Researcher: The target is a DUF2383 domain-containing protein from Frateuria aurantia.

Target sequence: MNGTTTADLAERDTFNANSASPRHACAPWMEESVVARAPNQLINDLIRYGIDDRDLYGVAADKVREPGLRQVLHENCLALAAVVTDLQNLVRASGARPARHGTLRGWIQRQLGAWLARRGGGDHVWIDLLAQSEAGYRHMFESGLDHMPQEVRPVLQRQQPRLRELQADMCSLSQGERARH

Starting minibinder sequence: MSDDDDDDDDEERRRRRYRRYFRVFLAYLAQGGEPSPYFVRYLLRNLRRNGLRDEYDEIARLVR

The predicted pose of the binder on its target:
Amino acid sequence: MNGTTTADLAERDTFNANSASPRHACAPWMEESVVARAPNQLINDLIRYGIDDRDLYGVAADKVREPGLRQVLHENCLALAAVVTDLQNLVRASGARPARHGTLRGWIQRQLGAWLARRGGGDHVWIDLLAQSEAGYRHMFESGLDHMPQEVRPVLQRQQPRLRELQADMCSLSQGERARH
Amino acid sequence: MSDDDDDDDDEERRRRRYRRYFRVFLAYLAQGGEPSPYFVRYLLRNLRRNGLRDEYDEIARLVR
């Protein structure tokens, strides 16, 4: 009998455990705790990326030179801040702590945007980044909504017209069809 | 309150928004600013979409 039995082979075939045995994940004792935290984790992801998007508008508004562009971007920053606040209140109402900070990726994106704009890209760099970011956030938001329990969906659904308006605004500024909408 | 009232409020909100941008744009031109093509196109499109024809015509005249 070899000491390198099926245990070693099973370790090499970790794909069999990629779902971590459904029987353990579905244990009745964990159902209520897992369900309650799964929706809040997904909402907190939407908050983190929403903060990234909000902060991108804020930095862009600070950097663009044209006053009309600055006003548009500032007002869009405030509109997205309201979305983030409503999501944070939803998490808070459930008894969990809402996310308060964006992601490292978002911070890096803002630094890259500033660098590119200084190297001759100008205001167009910010408009293109925001059009991409807004389209990505809206897609993430709508995909996340499909996975939400019925009791939280109305709060998220109220944000959809706000996000559609932000995306349409950035598409109008960017000239491109990158967002398709 | 009716659905018609909500639609009218949203339309008036959008008109106020683009009138505000129109005034900012005029102030910029009055100070000798050079408008970007991106903002001119954006403003004209949204003035038109929101029925602000007098404002649209004024911008179109100024940027010829």

Modeller: All structures and outcomes here are predictions from a model, and none has been checked by experiment.

Researcher: The first trial is Val24Phe, in the binder's first helix. What happens?

Modeller: The modelled interface deteriorates sharply. Valine rests against the target's Pro67, whereas with phenylalanine the binder cannot be placed reliably. The ring is probably too bulky for that spot.

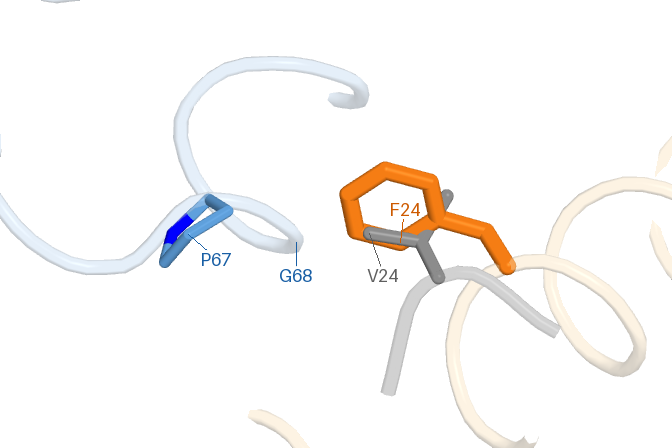
Val24Phe near target Pro67 and Gly68, with the old side chain gray, the new one orange and target residues blue. In every panel, a dashed line is a polar contact in that particular model; the text goes by what most predictions agree on, which may be fewer bonds.

Researcher: What about Arg41Lys, in the second helix?

Modeller: The predicted effect is neutral. Arginine only grazes the target's Gln175, and lysine brushes its Gly176 and Ala179, so one flexible, lightly engaged cation replaces another.

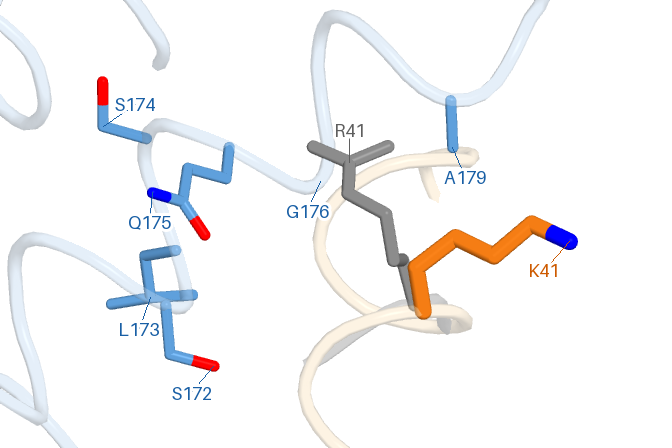
Arg41Lys beside target Gln175, Gly176 and Ala179.

Researcher: And Val24Gly with Tyr38Leu, in the second helix?

Modeller: That pair is predicted to weaken binding. Glycine gives up the contact with target Pro67 and tends to destabilize helices. Tyr38 touches the target's His124 and Gln175, hydrogen-bonding to the histidine; leucine meets Leu69, His124 and Leu173 without that bond. Either mutation could be responsible.

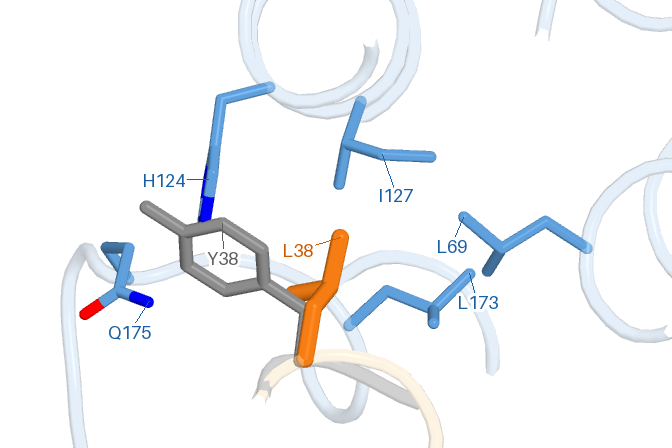
Tyr38Leu among target Leu69, His124, Leu173 and Gln175.

Researcher: How do Tyr38Trp, Arg41His and Arg45His fare together?

Modeller: They are level with the parent sequence. Tryptophan trades tyrosine's partners for the target's Leu69, Ile127 and Glu177, and His41 leans on its Ala179. Further along the second helix, Arg45's hydrogen bonds to target Ser172 give way to a faint histidine contact. Gains and losses may cancel.

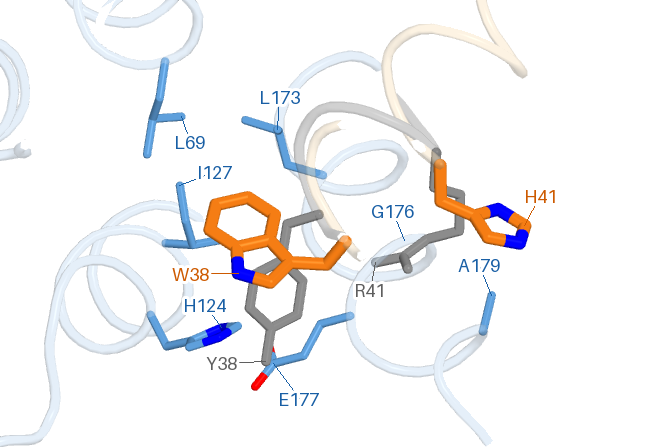
Tyr38Trp and Arg41His with target Leu69, Ile127, Glu177 and Ala179.

Researcher: What does Val24Tyr do?

Modeller: Its predicted effect is strongly negative. As with phenylalanine, valine's fit against target Pro67 gives way to an uncertain complex, which suggests too little room for an aromatic ring.

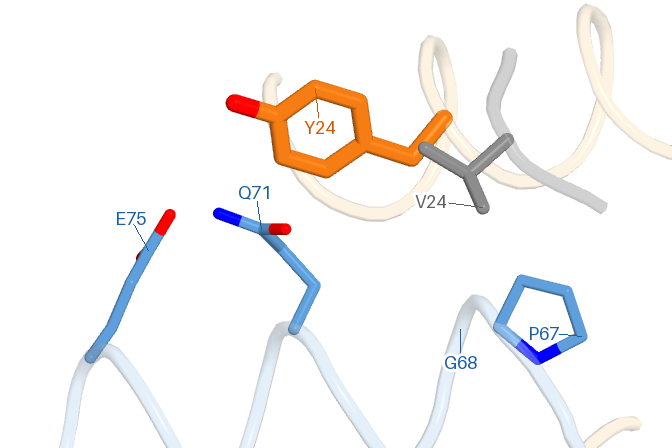
Val24Tyr near target Pro67, Gly68, Gln71 and Glu75.

Researcher: Next come Arg41Tyr and Tyr42Met, neighbours in the second helix.

Modeller: This variant is inferior by the score. Tyr41 lies along the target's Ser172, Gln175 and Gly176, hydrogen-bonding to Gln175. Met42 keeps the old tyrosine's contacts with target Ser172 and Leu173, but loses Val72 and Asp169, including a hydrogen bond to the aspartate. Those losses may outweigh the gains, though neither mutation is isolated here.

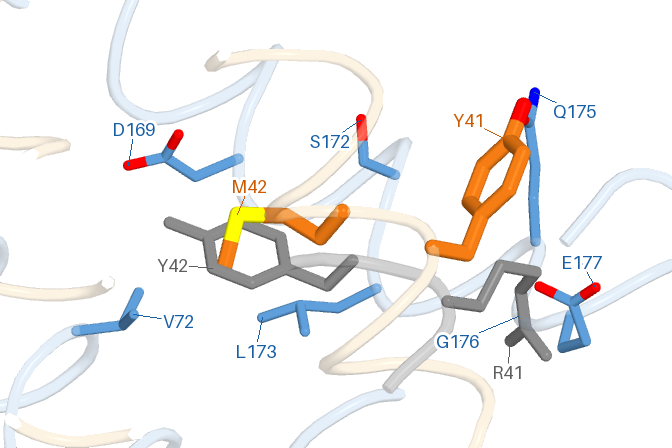
Tyr42Met and Arg41Tyr with target Val72, Asp169, Ser172, Leu173 and Gln175.

Researcher: And Arg20Gln with Tyr21Ser, in the first helix?

Modeller: The modelled interface holds steady. Arg20's salt bridge to target Glu75 goes, as do Tyr21's hydrogen bond to it and its packing against Gln71, Val72 and Glu75. Glutamine skims target Gln71, serine hydrogen-bonds to it, and the binder's Arg41 bonds to the backbone of target Gly176. Either these compensate or the Glu75 bonds matter little.

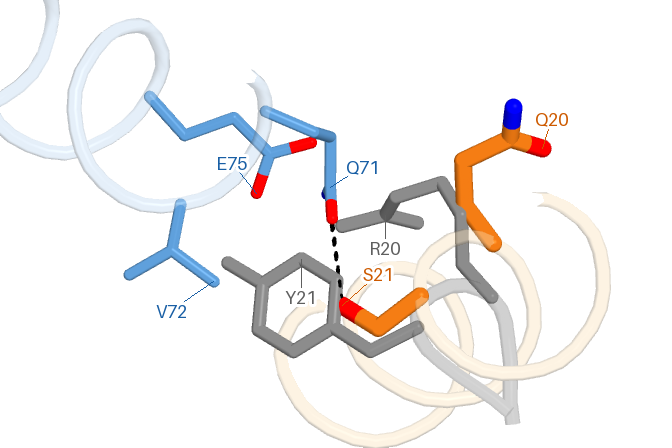
Tyr21Ser and Arg20Gln facing target Gln71, Val72 and Glu75.

Researcher: What about Val40Thr, in the second helix?

Modeller: The predicted effect is positive, and Thr40 enters the parent sequence. Threonine resembles valine in shape but is more polar. Neither makes lasting contact with the target, so the contacts leave this gain unexplained.

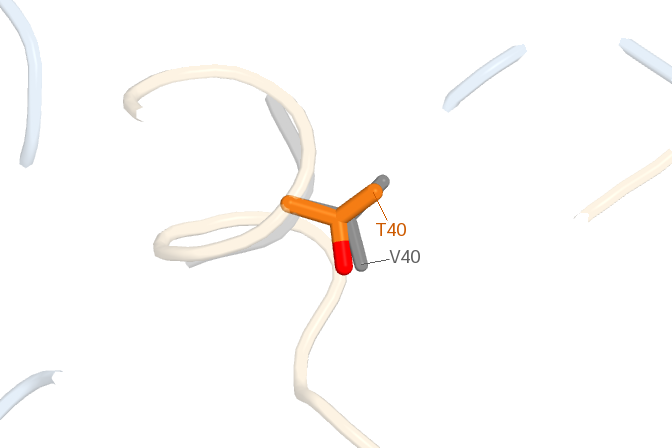
Val40Thr, with no target residue close enough to be drawn.

Researcher: Now Tyr28Ile in the first helix, with Arg64Ser at the C-terminus.

Modeller: Binding is predicted to weaken greatly, and no dependable arrangement of the complex emerges. In the parent sequence, Tyr28 covers the target's Glu66 and Pro67, while Arg64 has no regular partner on the target. Rings stack well on proline, making the lost tyrosine the likelier cause, though that is unproven.

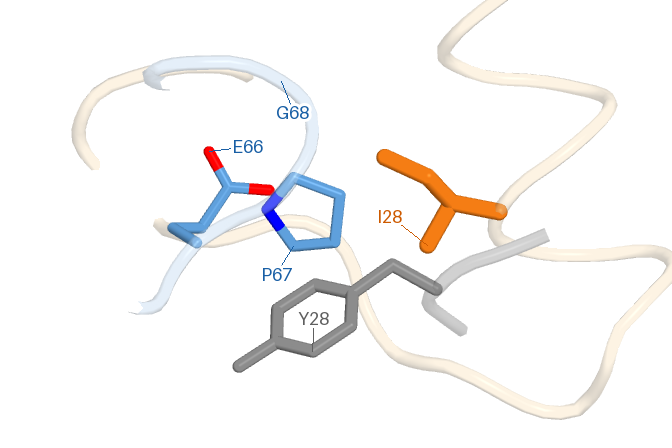
Tyr28Ile beside target Glu66, Pro67 and Gly68.

Researcher: What does Tyr18Phe do in the first helix?

Modeller: It ties with the parent sequence. Tyrosine just reaches the target's Asp169 and phenylalanine does not, so the hydroxyl seems to contribute little in this setting.

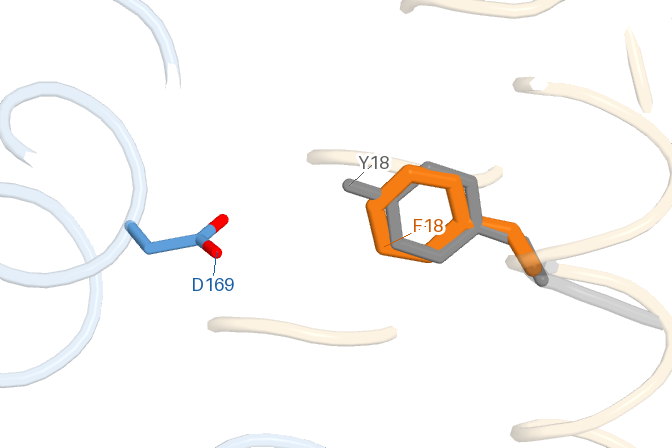
Tyr18Phe near target Asp169.

Researcher: And Asp9Ala, in the first helix, with Arg45Lys and Arg64Gln?

Modeller: The prediction is essentially unchanged. Binder positions 9 and 64 stay clear of the target before and after. Lysine replaces Arg45's hydrogen bonds to target Ser172 with a glancing contact, again suggesting that those bonds are dispensable.

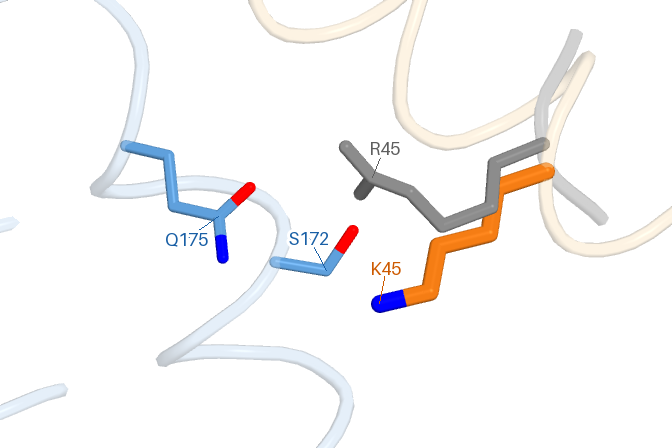
Arg45Lys near target Ser172 and Gln175.

Researcher: How about Phe39Tyr and Tyr42His in the second helix, plus Arg64Ile?

Modeller: The modelled interface deteriorates. Tyr39 retains phenylalanine's contacts with the target's Glu66, Gly68 and Leu69 but loses Val72. His42 also leaves target Val72, and hydrogen-bonds to Ser172 instead of Asp169. Position 64 remains uninvolved. More polar rings may cover that hydrophobic valine poorly, but no single mutation can be blamed.

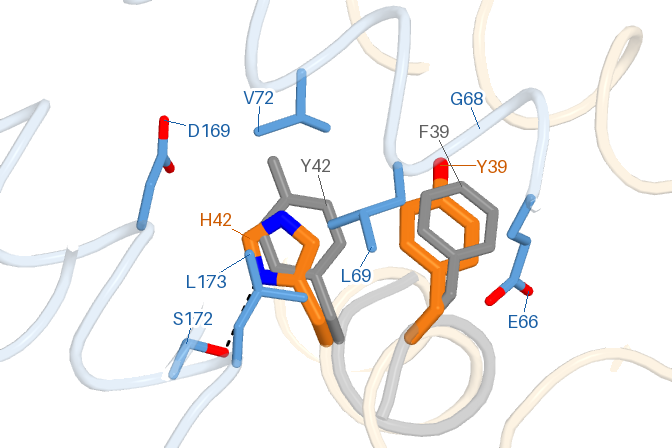
Phe39Tyr and Tyr42His around target Gly68, Leu69, Val72, Asp169 and Ser172.

Researcher: What happens with Arg41Tyr alone?

Modeller: The predicted effect is negligible. Arginine, which in the parent sequence hydrogen-bonds to the backbone of target Gln175, yields to a ring resting on Gly176 and Ala179. The binder's Tyr38 also picks up target Ile127. It looks like an even exchange.

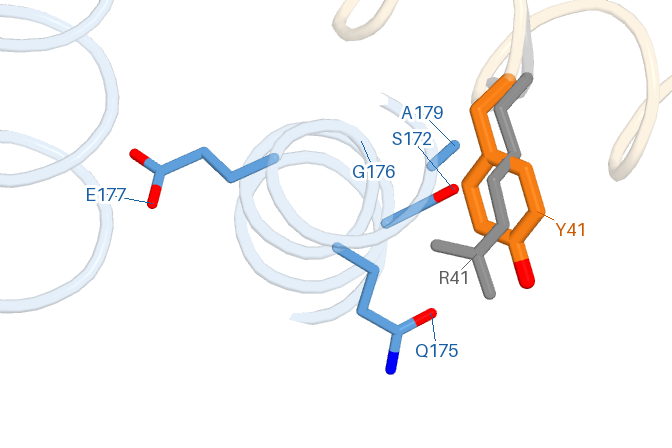
Arg41Tyr beside target Gln175, Gly176 and Ala179.

Researcher: And Tyr38Asn together with Arg41Tyr?

Modeller: This pair is superior by the score, and both mutations join the parent sequence. Tyr38 sits against the target's His124 and Gly176; the smaller asparagine touches Ile127 and hydrogen-bonds to Glu177 and the Leu173 backbone. Tyr41 replaces arginine's backbone bond with packing along target Ser172, Gln175, Gly176 and Ala179. The binder's Pro37 reaches target Arg180, while its Arg45 loses a bond to Ser172. Since Arg41Tyr alone is neutral, the asparagine appears to make the difference, perhaps helped by the tyrosine.

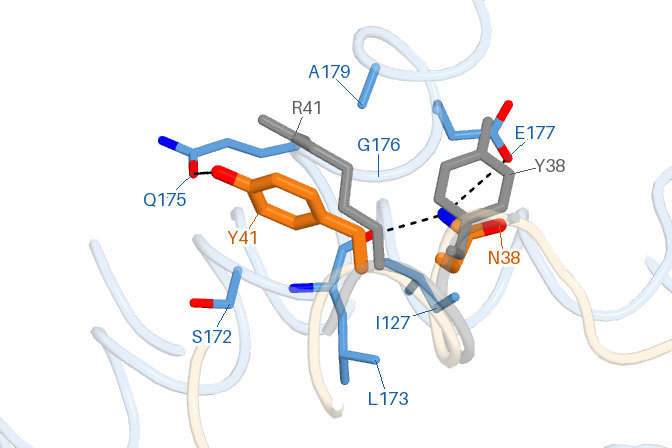
Tyr38Asn and Arg41Tyr with target Ile127, Ser172, Leu173, Gln175, Gly176 and Glu177.

Researcher: What about Arg17Lys and Tyr21Phe in the first helix, with Tyr42Leu?

Modeller: They are predicted to strengthen binding, and the parent sequence takes all three. Arg17 forms salt bridges with the target's Glu75 and Asp169 and a hydrogen bond with Asn76; lysine pairs with Glu165 and Asp169 instead. Phe21 keeps tyrosine's packing on target Gln71, Val72 and Glu75 without the hydrogen bond. Leu42 drops the bond to target Asp169 but still touches it, along with Val72, Ser172 and Leu173.

Elsewhere, the binder's Arg13 and Arg14 engage target Glu165 and its Tyr18 hydrogen-bonds to Asp169, although binder Phe39 and Tyr41 shed some packing. Unlike methionine and histidine, leucine preserves the contact with target Val72, which may help, but the credit belongs to the group.

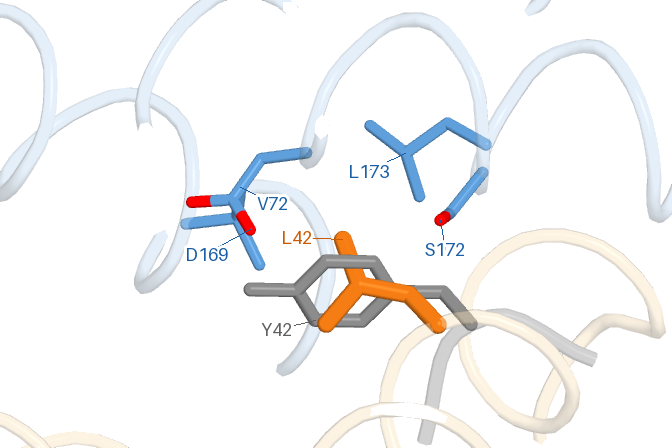
Tyr42Leu against target Val72, Asp169, Ser172 and Leu173.

Researcher: What does Tyr41Phe do?

Modeller: The modelled interface is about as good as before. Phenylalanine lies on the target's Ser172, Gln175 and Gly176 just as tyrosine does, so the lost hydrogen bond to Gln175 seems to count for little.

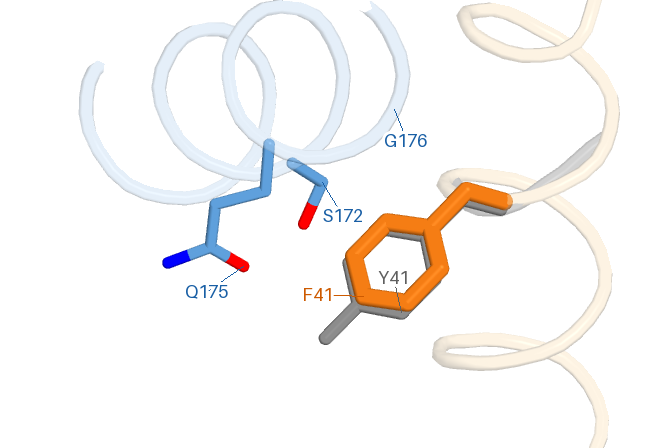
Tyr41Phe along target Ser172, Gln175 and Gly176.

Researcher: And Lys17Arg and Tyr41Lys, with Ser36Pro in the loop between the first two helices?

Modeller: That variant is far inferior by the score, with no trustworthy placement on the target. In the parent sequence, Ser36 hydrogen-bonds to target Glu66 through both backbone and side chain, and proline has neither an amide hydrogen nor a hydroxyl. Lys17's salt bridges and Tyr41's packing are also at stake. Earlier designs accommodate Arg17 and Lys41, so proline is the main suspect, though it is not isolated.

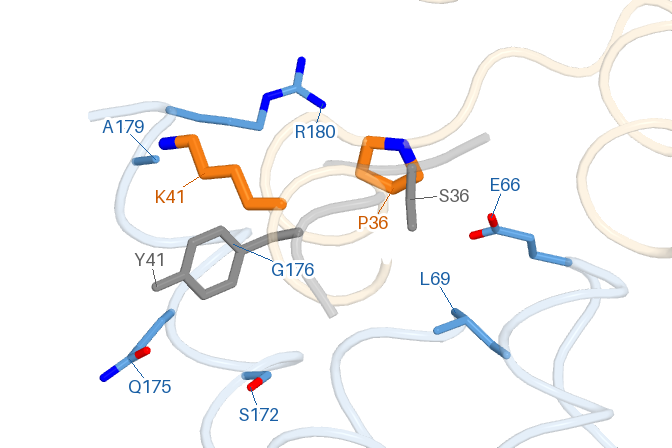
Tyr41Lys and Ser36Pro laid onto the parent sequence's pose, with target Glu66, Ser172, Gln175 and Gly176.

Researcher: Which design is best overall?

Modeller: The one carrying Arg17Lys, Tyr21Phe, Tyr38Asn, Val40Thr, Arg41Tyr and Tyr42Leu. It is far superior to the start by the score, and its interface is predicted with confidence.

Final sequence: MSDDDDDDDDEERRRRKYRRFFRVFLAYLAQGGEPSPNFTYLLLRNLRRNGLRDEYDEIARLVR

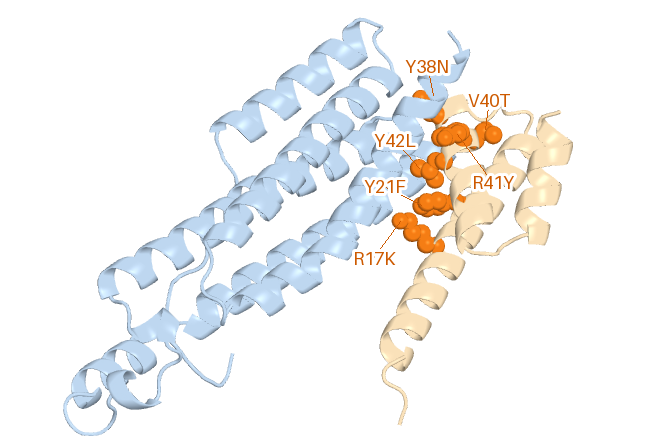
The final complex, with the target pale blue, the binder pale orange and the side chains that differ from the start as orange spheres.

Researcher: So what does this target want from a binder?

Modeller: Around the target's Glu66 and Pro67, the predictions favor a compact valine at binder position 24 and, less certainly, a ring at 28 and a hydrogen-bond donor such as serine at 36. They favor hydrophobic cover for target Val72, supplied by binder Phe21, Phe39 and Leu42, and positive side chains at 13 and 17 facing the target's acidic Glu165 and Asp169. A small amide at 38 suits target Leu173 and Glu177, alongside either tyrosine or phenylalanine at 41. Threonine is favored at 40 for unclear reasons, while 20, 21 and 45 appear tolerant.

The clearest thing to avoid is an aromatic residue at 24. On evidence from combined mutations only, the predictions also disfavor glycine there, isoleucine at 28, proline at 36, and replacements at 39 or 42 that lose touch with the target's Val72.